# Antibody variants against the XerC core-binding domain

The target was the core-binding domain of the tyrosine recombinase XerC from Staphylococcus aureus.

Target sequence: MNHIQDAFLNTLKVERNFSEHTLKSYQDDLIQFNQFLEQEHLELNTFEYRDARNYLSYLYSNHLKRTSVSRKISTLRTFYEYWM

Starting antibody Fv, numbered sequentially along each chain: VH: QVQLVQSGAEVKKPGASVKVSCKASGYTFTSSGIHWVRQAPGQGLEWMGYIRPYHGTTKYHQNFKDRVTMTRDTSISTAYMELSRLRSDDTAVYYCARLTGTSPDGSFFHYWGQGTTVTVSS VL: DIVMSQSPSSLSASVGDRVTITCKSSQSLDDGFFNGNNLAWYQQKPGKSPKLLIYWASNLQSGVPDRFSGSGSGTDFTLTISSLQPEDFATYYCQQDTDLTTFGQGTKLEIK

Folding the sequences together gives this model.
Amino acid sequence: MNHIQDAFLNTLKVERNFSEHTLKSYQDDLIQFNQFLEQEHLELNTFEYRDARNYLSYLYSNHLKRTSVSRKISTLRTFYEYWM
Amino acid sequence: QVQLVQSGAEVKKPGASVKVSCKASGYTFTSSGIHWVRQAPGQGLEWMGYIRPYHGTTKYHQNFKDRVTMTRDTSISTAYMELSRLRSDDTAVYYCARLTGTSPDGSFFHYWGQGTTVTVSS
Amino acid sequence: DIVMSQSPSSLSASVGDRVTITCKSSQSLDDGFFNGNNLAWYQQKPGKSPKLLIYWASNLQSGVPDRFSGSGSGTDFTLTISSLQPEDFATYYCQQDTDLTTFGQGTKLEIK
């Protein structure tokens, strides 16, 4: 499954000309998302809106600020748009 | 292209059980939850619960949790809803439904089965 | 459960009329992270499955005529049909899905 996420990150690098710092941020967001999926026994392809609300709660329980949470959700939206 | 096709109408007596099927096509069956919604004659829509086909996990509305069982068979892309100890007020059309997409932004039912009429009468 | 209250329960109108249907939720449906209110509107004709009209309170579903529009925020929402057509006589439902799905009780729109 990580190969789809790797392809997404490579697409951002090649087609969007993102900096290494920005790509690292997206990568870190996806790593944290994968930790949530594992914890909740979800797969990348079974994730739904209700799980997104649970992910918000998970992020806040890890003491992330609202701006960090908003960015991480934006990463997910961008990734699923790529994959769809 | 996404299609949900339900089993045919059922006539049951009080105390019996009914099992309605919902066969999915046009997408990866395990990628999205299947929700069940019923509608009594002349009444509104009543959400019953859902099943996540990948692991078979379920969530039921409190009003149905002691009588409903939702299952699936991933080999034939089919979800099932079984309602036991039927009463006359369980007479309704039963729908299966799927969300618009698997995106974090999608949460609304664009895809519906055709409905299955269940009549409970003595 | 979040209670969804629709008003009116039924409505008689003529072709060409402007029609307004309201929906109130018992809790705010504002979802700041997804930039919208978690509310949908459905149309249902007798013997047919519900049809999604409006999602995220104000977004028109593909293939739905633009005489339909949705508005509102927080707890108060409105579906408007700007010029009623013969095919618009149906029952309309609002729906939220922030935790568990709940529907309004419906509004039956009848020809006068």

All structures and binding outcomes here are computed predictions, with no affinity measurements behind them.

## The first light-chain loop

The first mutant carried light-chain Asp31Val in CDR-L1. The starting design, the initial incumbent, had no reliable pose from which to read the aspartate's contacts. Predicted binding remained equally poor, and exchanging the charge for a small hydrophobic group left the pose unresolved.

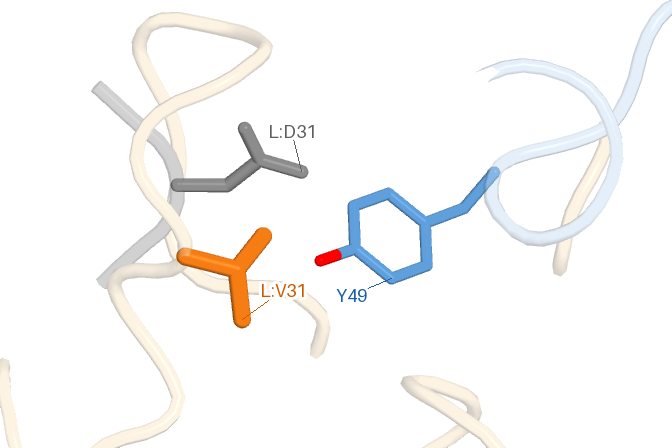
Light-chain Asp31Val near target Tyr49, with the old binder laid onto the new pose, the old side chain gray, the new one orange and the target blue. Throughout, dashed lines are the polar contacts of just the one model drawn; some don't hold up in repeat predictions, and the text doesn't count them.

Light-chain Asp31Ile + Phe34Tyr altered two CDR-L1 residues whose partners were unknown. The prediction was no better than for the start. A larger aliphatic group and an added ring hydroxyl still gave no dependable placement.

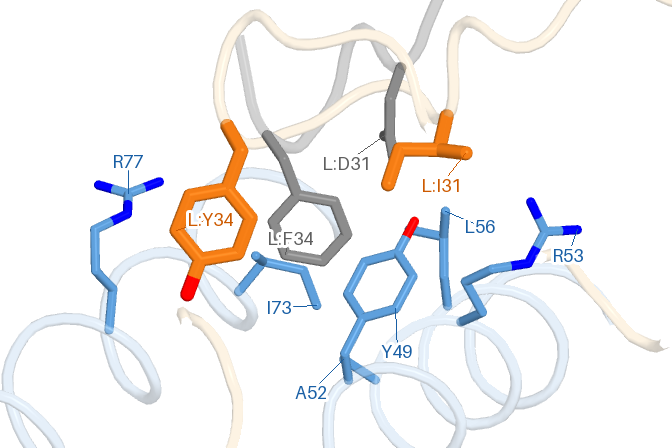
Light-chain Asp31Ile + Phe34Tyr with target Tyr49, Ala52, Arg53, Leu56, Ile73 and Arg77.

Heavy-chain Ser31Ile + light-chain Asp31Gln + light-chain Asp97Arg spanned CDR-H1, CDR-L1 and CDR-L3, again without known contacts. This mutant was predicted to bind just as poorly. It offered no trustworthy pose to interpret, and the start remained the incumbent.

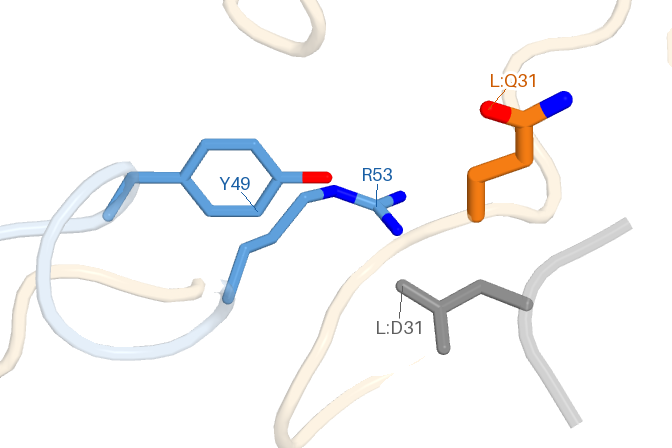
Light-chain Asp31Gln with target Tyr49 and Arg53.

## The loops around target Glu48, Arg50 and Arg77

Heavy-chain Leu99Tyr + light-chain Leu100Thr replaced leucines in CDR-H3 and CDR-L3, neither with assignable contacts. The result was a predicted gain, and the mutant became the incumbent. In the pose that emerged, heavy-chain Tyr99 lay against target Glu48, while light-chain Thr100 grazed target Arg50. Polar side chains plausibly suited this charged patch better than leucines, although the two mutations were not tested apart.

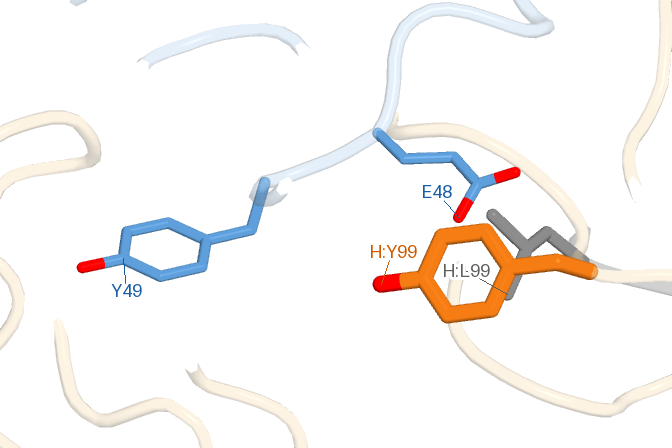
Heavy-chain Leu99Tyr with target Glu48 and Tyr49, the old binder overlaid on the new pose.

Light-chain Gly32Tyr added a ring to a CDR-L1 residue whose backbone hydrogen-bonded to target Arg77. Predicted binding was about the same, so the glycine stayed. The mutant could not be placed reliably, leaving the ring's role unclear in this background.

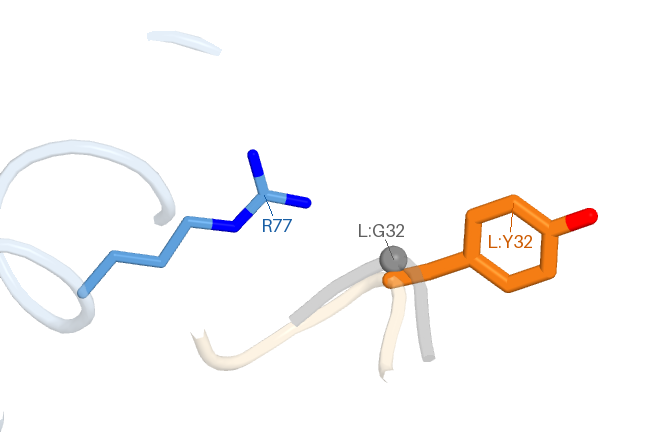
Light-chain Gly32Tyr with target Arg77.

Next came heavy-chain Ser31Ile + heavy-chain Ser103Val + light-chain Asp97Arg. Ser31 had touched target Glu43 and bonded through its backbone to target Thr46, while Ser103, in CDR-H3, met target Asn45 and Trp83. Asp97 had formed a salt bridge with target Arg50 but sat near the like charge of target Glu48.

Modelled binding hardly changed, and the incumbent stood. In a shifted pose, Ile31 met target Asn45, Val103 met target Tyr80 and Met84, and Arg97 rested on target Tyr49. New hydrogen bonds from heavy-chain Gly33 and Arg52 may have helped offset the contacts lost.

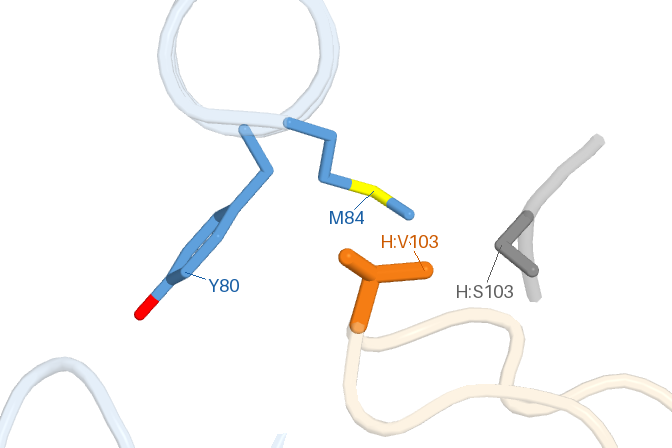
Heavy-chain Ser103Val with target Tyr80 and Met84, the old binder overlaid on the new pose.

Heavy-chain Tyr99Phe + light-chain Asp97Arg + light-chain Asp99Gly changed the ring beside target Glu48 and both CDR-L3 aspartates that held target Arg50, Asp97 by a salt bridge and Asp99 through its backbone. The mutant was predicted to bind more weakly and was set aside. No reliable pose remained. Making the loop more positive beside an arginine may have hurt, as may losing the hydroxyl.

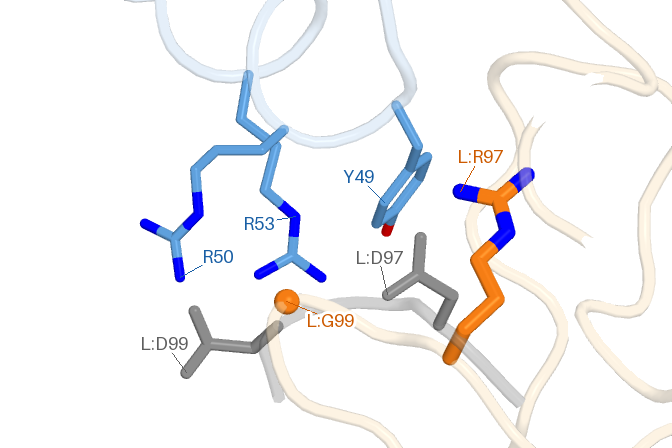
Light-chain Asp97Arg + Asp99Gly with target Tyr49, Arg50 and Arg53.

Heavy-chain Tyr99Asn + light-chain Asn35Trp + light-chain Thr98Ala also replaced the ring on target Glu48. Asn35, in CDR-L1, had touched target Arg77 and hydrogen-bonded to target Glu81. Thr98, in CDR-L3, had touched target Tyr49 and bonded through its backbone to target Arg50.

The prediction was essentially level, leaving the incumbent in place. The binder shifted, with Asn99 hydrogen-bonding to target Glu48, Trp35 covering target Tyr49 and Ala52, and the Ala98 backbone bonding to target Arg53. One set of contacts had apparently been traded for a comparable one.

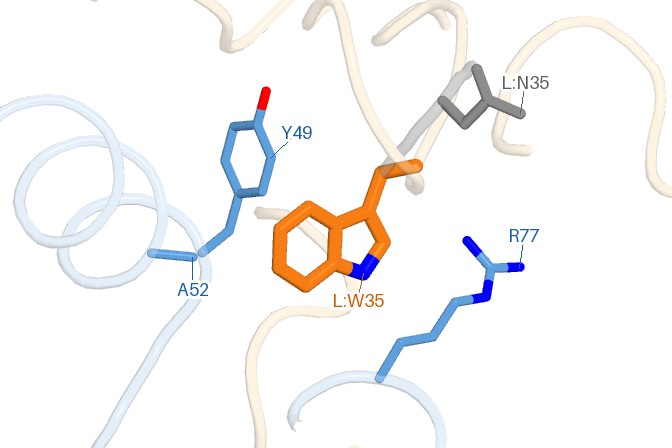
Light-chain Asn35Trp with target Tyr49, Ala52 and Arg77, the old binder overlaid on the new pose.

## The heavy-chain loops and the surface around target Phe47 and Tyr80

Heavy-chain Pro104Glu replaced a CDR-H3 proline that rested against target Trp83. A predicted loss followed, and the proline was kept. The pose became uncertain. Proline both restrains a loop and offers a nonpolar face to aromatic rings, and a flexible, charged glutamate probably served neither purpose.

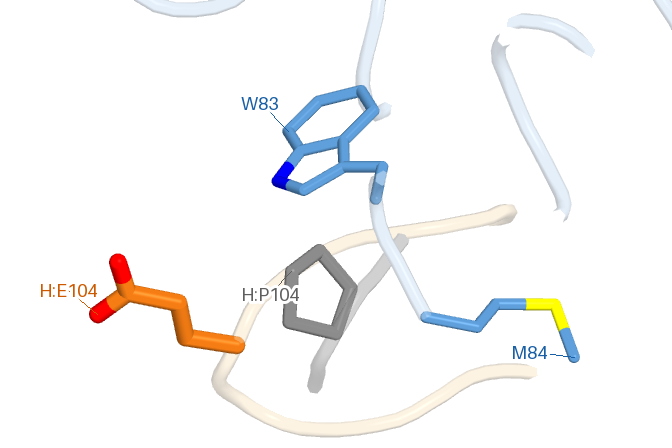
Heavy-chain Pro104Glu with target Trp83 and Met84.

Heavy-chain Ser32Asn enlarged a CDR-H1 residue that only brushed target Thr46. This mutant was predicted to bind more weakly and was dropped. It had no dependable pose. Space may have been limited, but so faint an original contact did not explain the result.

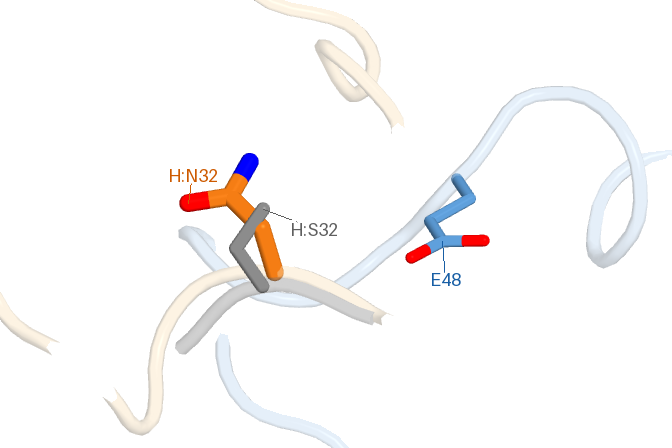
Heavy-chain Ser32Asn with target Glu48, the old binder overlaid on the new pose.

Heavy-chain Gly101Gln + heavy-chain Ser103Trp + light-chain Asn38Phe added bulk to CDR-H3 and CDR-L1. Gly101 had shared a backbone-to-backbone hydrogen bond with target Asn45, Ser103 had touched target Asn45 and Trp83, and Asn38 had skimmed target Tyr49.

A slight predicted gain made this the incumbent. The pose moved, and Trp103 settled among target Phe47, Glu48, Tyr49, Ala52, Leu76, Arg77 and Tyr80. Phe38 lay against target Tyr49 and Arg53, whereas Gln101 found no lasting partner. A broad indole seemed well suited to this largely nonpolar surface between helices, though its contribution was not isolated.

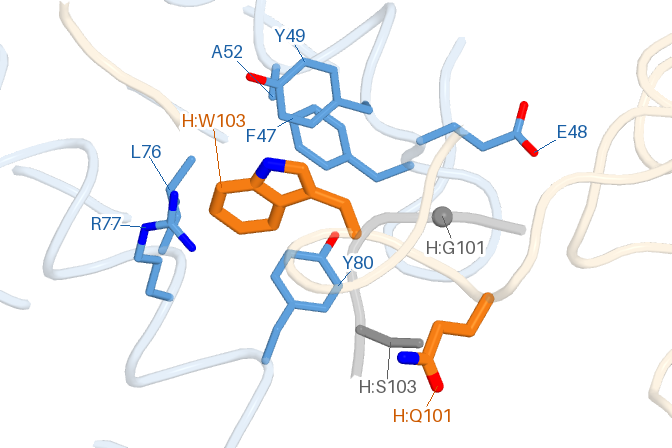
Heavy-chain Gly101Gln + Ser103Trp with target residues including Phe47, Tyr49, Leu76 and Tyr80, the old binder overlaid on the new pose.

Heavy-chain His55Asp + heavy-chain Trp103Thr + light-chain Phe38Asn exchanged both of those new rings, along with a CDR-H2 histidine that touched and hydrogen-bonded to target Glu43. The predicted loss was large, and the incumbent was retained. The mutant lacked a reliable pose. Threonine probably could not cover the surface the indole had occupied, and Asp55 may have repelled target Glu43.

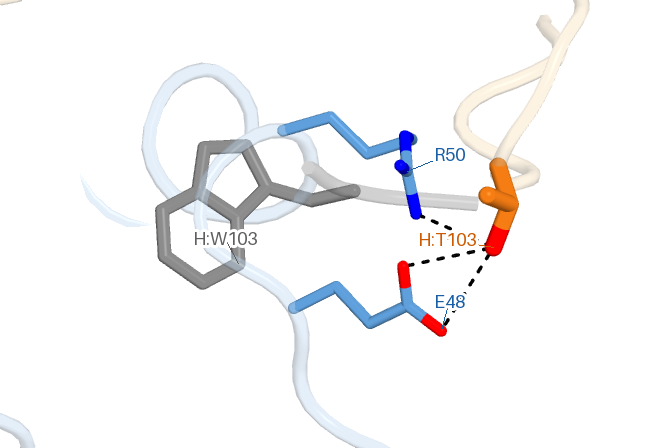
Heavy-chain Trp103Thr with target Glu48 and Arg50, the old binder overlaid on the new pose.

Heavy-chain Thr102Trp + Trp103Leu moved the tryptophan from its broad contact between the helices to a position that had only grazed target Phe47 and Met84. Predicted binding held roughly steady, and the mutant was not adopted. In a rearranged pose, Trp102 contacted target Asn45, Tyr80 and Met84 and hydrogen-bonded to the target Phe47 backbone, while Leu103 had no consistent partner. A neighboring indole could apparently compensate for the one removed.

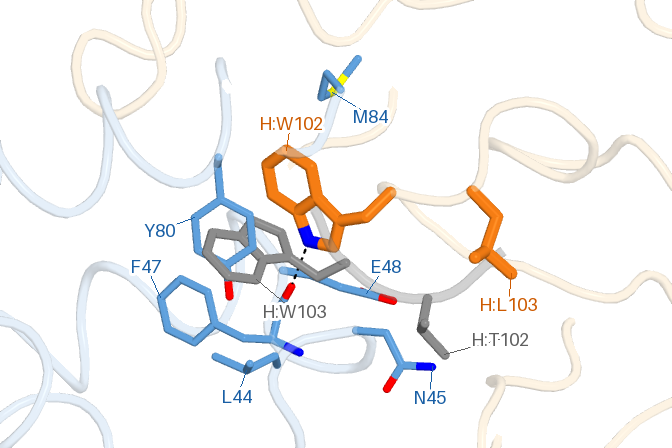
Heavy-chain Thr102Trp + Trp103Leu with target residues including Asn45, Phe47, Tyr80 and Met84, the old binder overlaid on the new pose.

Heavy-chain Gln101Gly restored glycine where the glutamine had no stable target contact. The mutant was predicted to bind slightly more tightly and became the incumbent. Glycine made no stable contact either. Target Arg50 lost hydrogen bonds from heavy-chain Tyr99 and light-chain Thr101 and now lay near the like charge of heavy-chain Arg52. The contacts therefore did not explain the result, though glycine may have eased the loop's conformation.

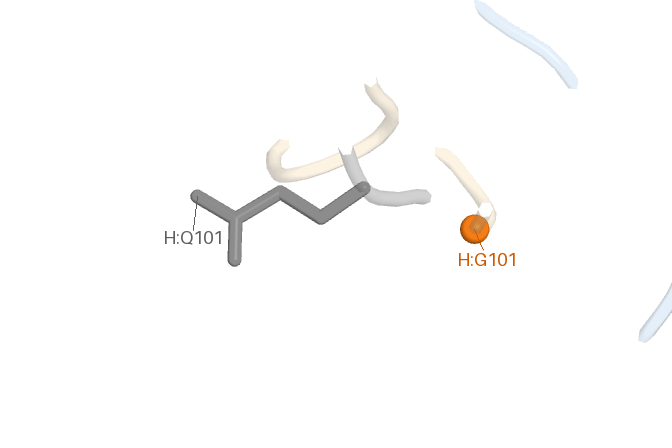
Heavy-chain Gln101Gly, with no target residue near enough to be drawn.

## CDR-L1 and the helix bearing target Arg66 and Ser70

Light-chain Gly32Tyr + Phe38Asn changed a glycine that now just reached target Arg66 and the phenylalanine lying on target Tyr49 and Arg53. This pair brought a predicted gain and was carried forward. Tyr32 lay along target Arg66 and Ser70, and the restored Asn38 hydrogen-bonded to target Tyr49. Heavy-chain Ser32, Tyr50 and Arg52 gained hydrogen bonds to target Glu48, Asn54 and Thr46, respectively.

Gly32Tyr alone had made little difference earlier. The intervening shift in pose may have given its ring a surface to use, or the return of Asn38 may have mattered.

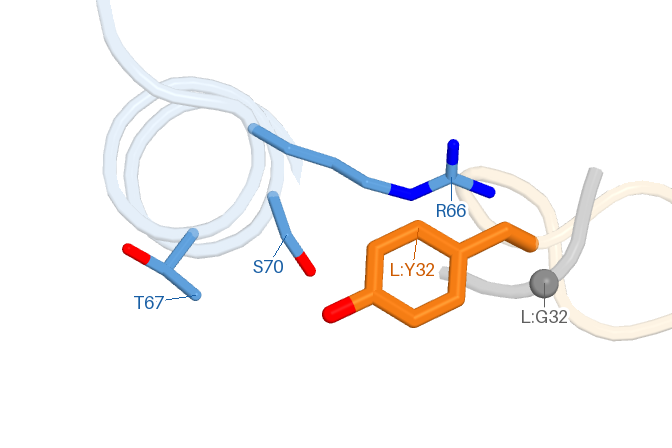
Light-chain Gly32Tyr with target Arg66, Thr67 and Ser70, the old binder overlaid on the new pose.

Light-chain Phe33Asn replaced the adjacent ring, which contacted target Leu56, Tyr60, Arg66, Val69 and Ser70. Slightly tighter binding was predicted, and the mutant took over as incumbent. Asn33 kept the contact with target Leu56 and hydrogen-bonded to target Ser70. Light-chain Asn35 gained a hydrogen bond to target Arg77, as did the light-chain Asp97 backbone to target Arg50. These bonds may have narrowly outweighed the packing lost here and at the flanking light-chain Tyr32 and Phe34.

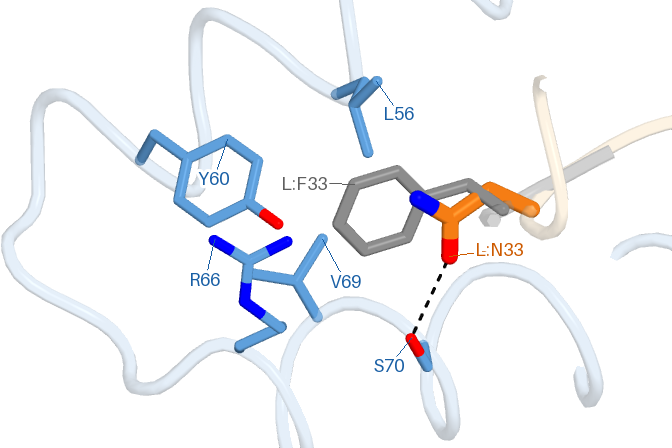
Light-chain Phe33Asn with target Leu56, Tyr60, Arg66, Val69 and Ser70.

## The base of CDR-H3

Heavy-chain Tyr99Phe removed only the hydroxyl from a side chain that now lay against target Glu48, Tyr49 and Arg50. The mutant was predicted to bind far more weakly, so tyrosine stayed. Phe99 reached only target Glu48, and heavy-chain Thr102, Pro104 and Ser107 lost their contacts with target Thr46, Met84 and Tyr49, respectively. New hydrogen bonds elsewhere apparently did not compensate.

Although Tyr99 showed no hydrogen bond to the target in the incumbent, its polar tip may have helped seat the loop on this charged patch. That reading also fitted the earlier mutant in which asparagine was tolerated here.

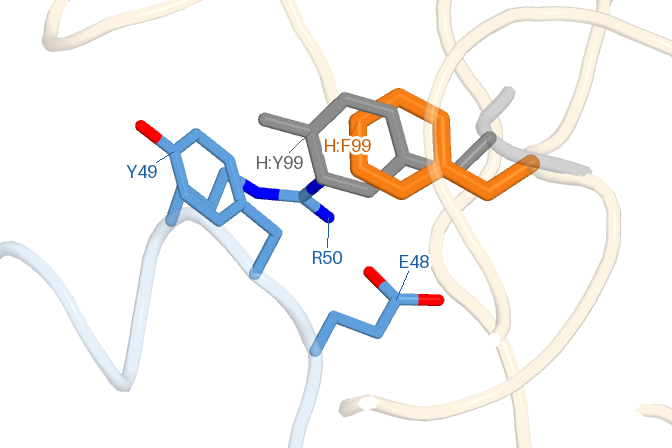
Heavy-chain Tyr99Phe with target Glu48, Tyr49 and Arg50.

## The whole interface

The best design overall was the incumbent established by light-chain Phe33Asn. It differed from the start by heavy-chain Leu99Tyr + Ser103Trp and light-chain Gly32Tyr + Phe33Asn + Leu100Thr. It was predicted to bind far more tightly than the start, with moderate confidence in the modelled interface.

Final sequence: VH: QVQLVQSGAEVKKPGASVKVSCKASGYTFTSSGIHWVRQAPGQGLEWMGYIRPYHGTTKYHQNFKDRVTMTRDTSISTAYMELSRLRSDDTAVYYCARYTGTWPDGSFFHYWGQGTTVTVSS VL: DIVMSQSPSSLSASVGDRVTITCKSSQSLDDYNFNGNNLAWYQQKPGKSPKLLIYWASNLQSGVPDRFSGSGSGTDFTLTISSLQPEDFATYYCQQDTDTTTFGQGTKLEIK

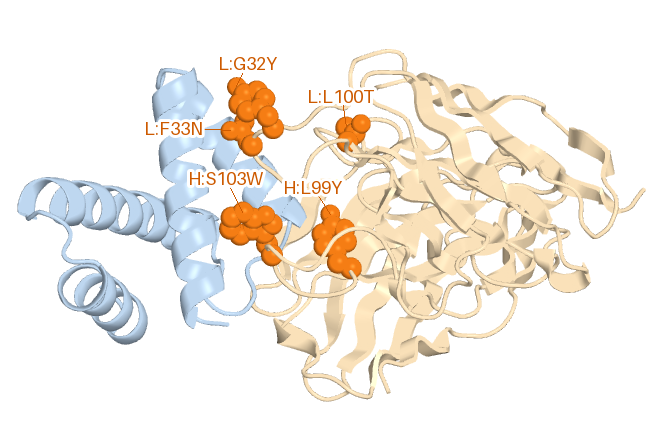
The final complex, with the target pale blue, the binder pale orange and the side chains that differ from the start as orange spheres.

The predictions favored a binder centered on target Glu48, Tyr49 and Arg50. They preferred tyrosine at heavy-chain 99 and a large aromatic residue in CDR-H3, with Trp103 reaching target Phe47, Ala52, Leu76 and Tyr80. Complementary charges surrounded this center: heavy-chain Arg52 paired with target Glu48 and Asp51, light-chain Asp97 with target Arg50, and light-chain Asp31 and Asp99 with target Arg53. The favored CDR-L1 placed Tyr32 against target Arg66 and used Asn33 and Asn38 to hydrogen-bond to target Ser70 and Tyr49.

In the heavy chain, the predictions argued against phenylalanine at 99, glutamate in place of Pro104, asparagine in place of Ser32 and, mildly, glutamine in place of Gly101. Less certainly, because the mutations came in groups, they disfavored removing the CDR-H3 tryptophan without a nearby replacement, placing an acid beside target Glu43, and stripping the CDR-L3 aspartates that faced the target's arginines.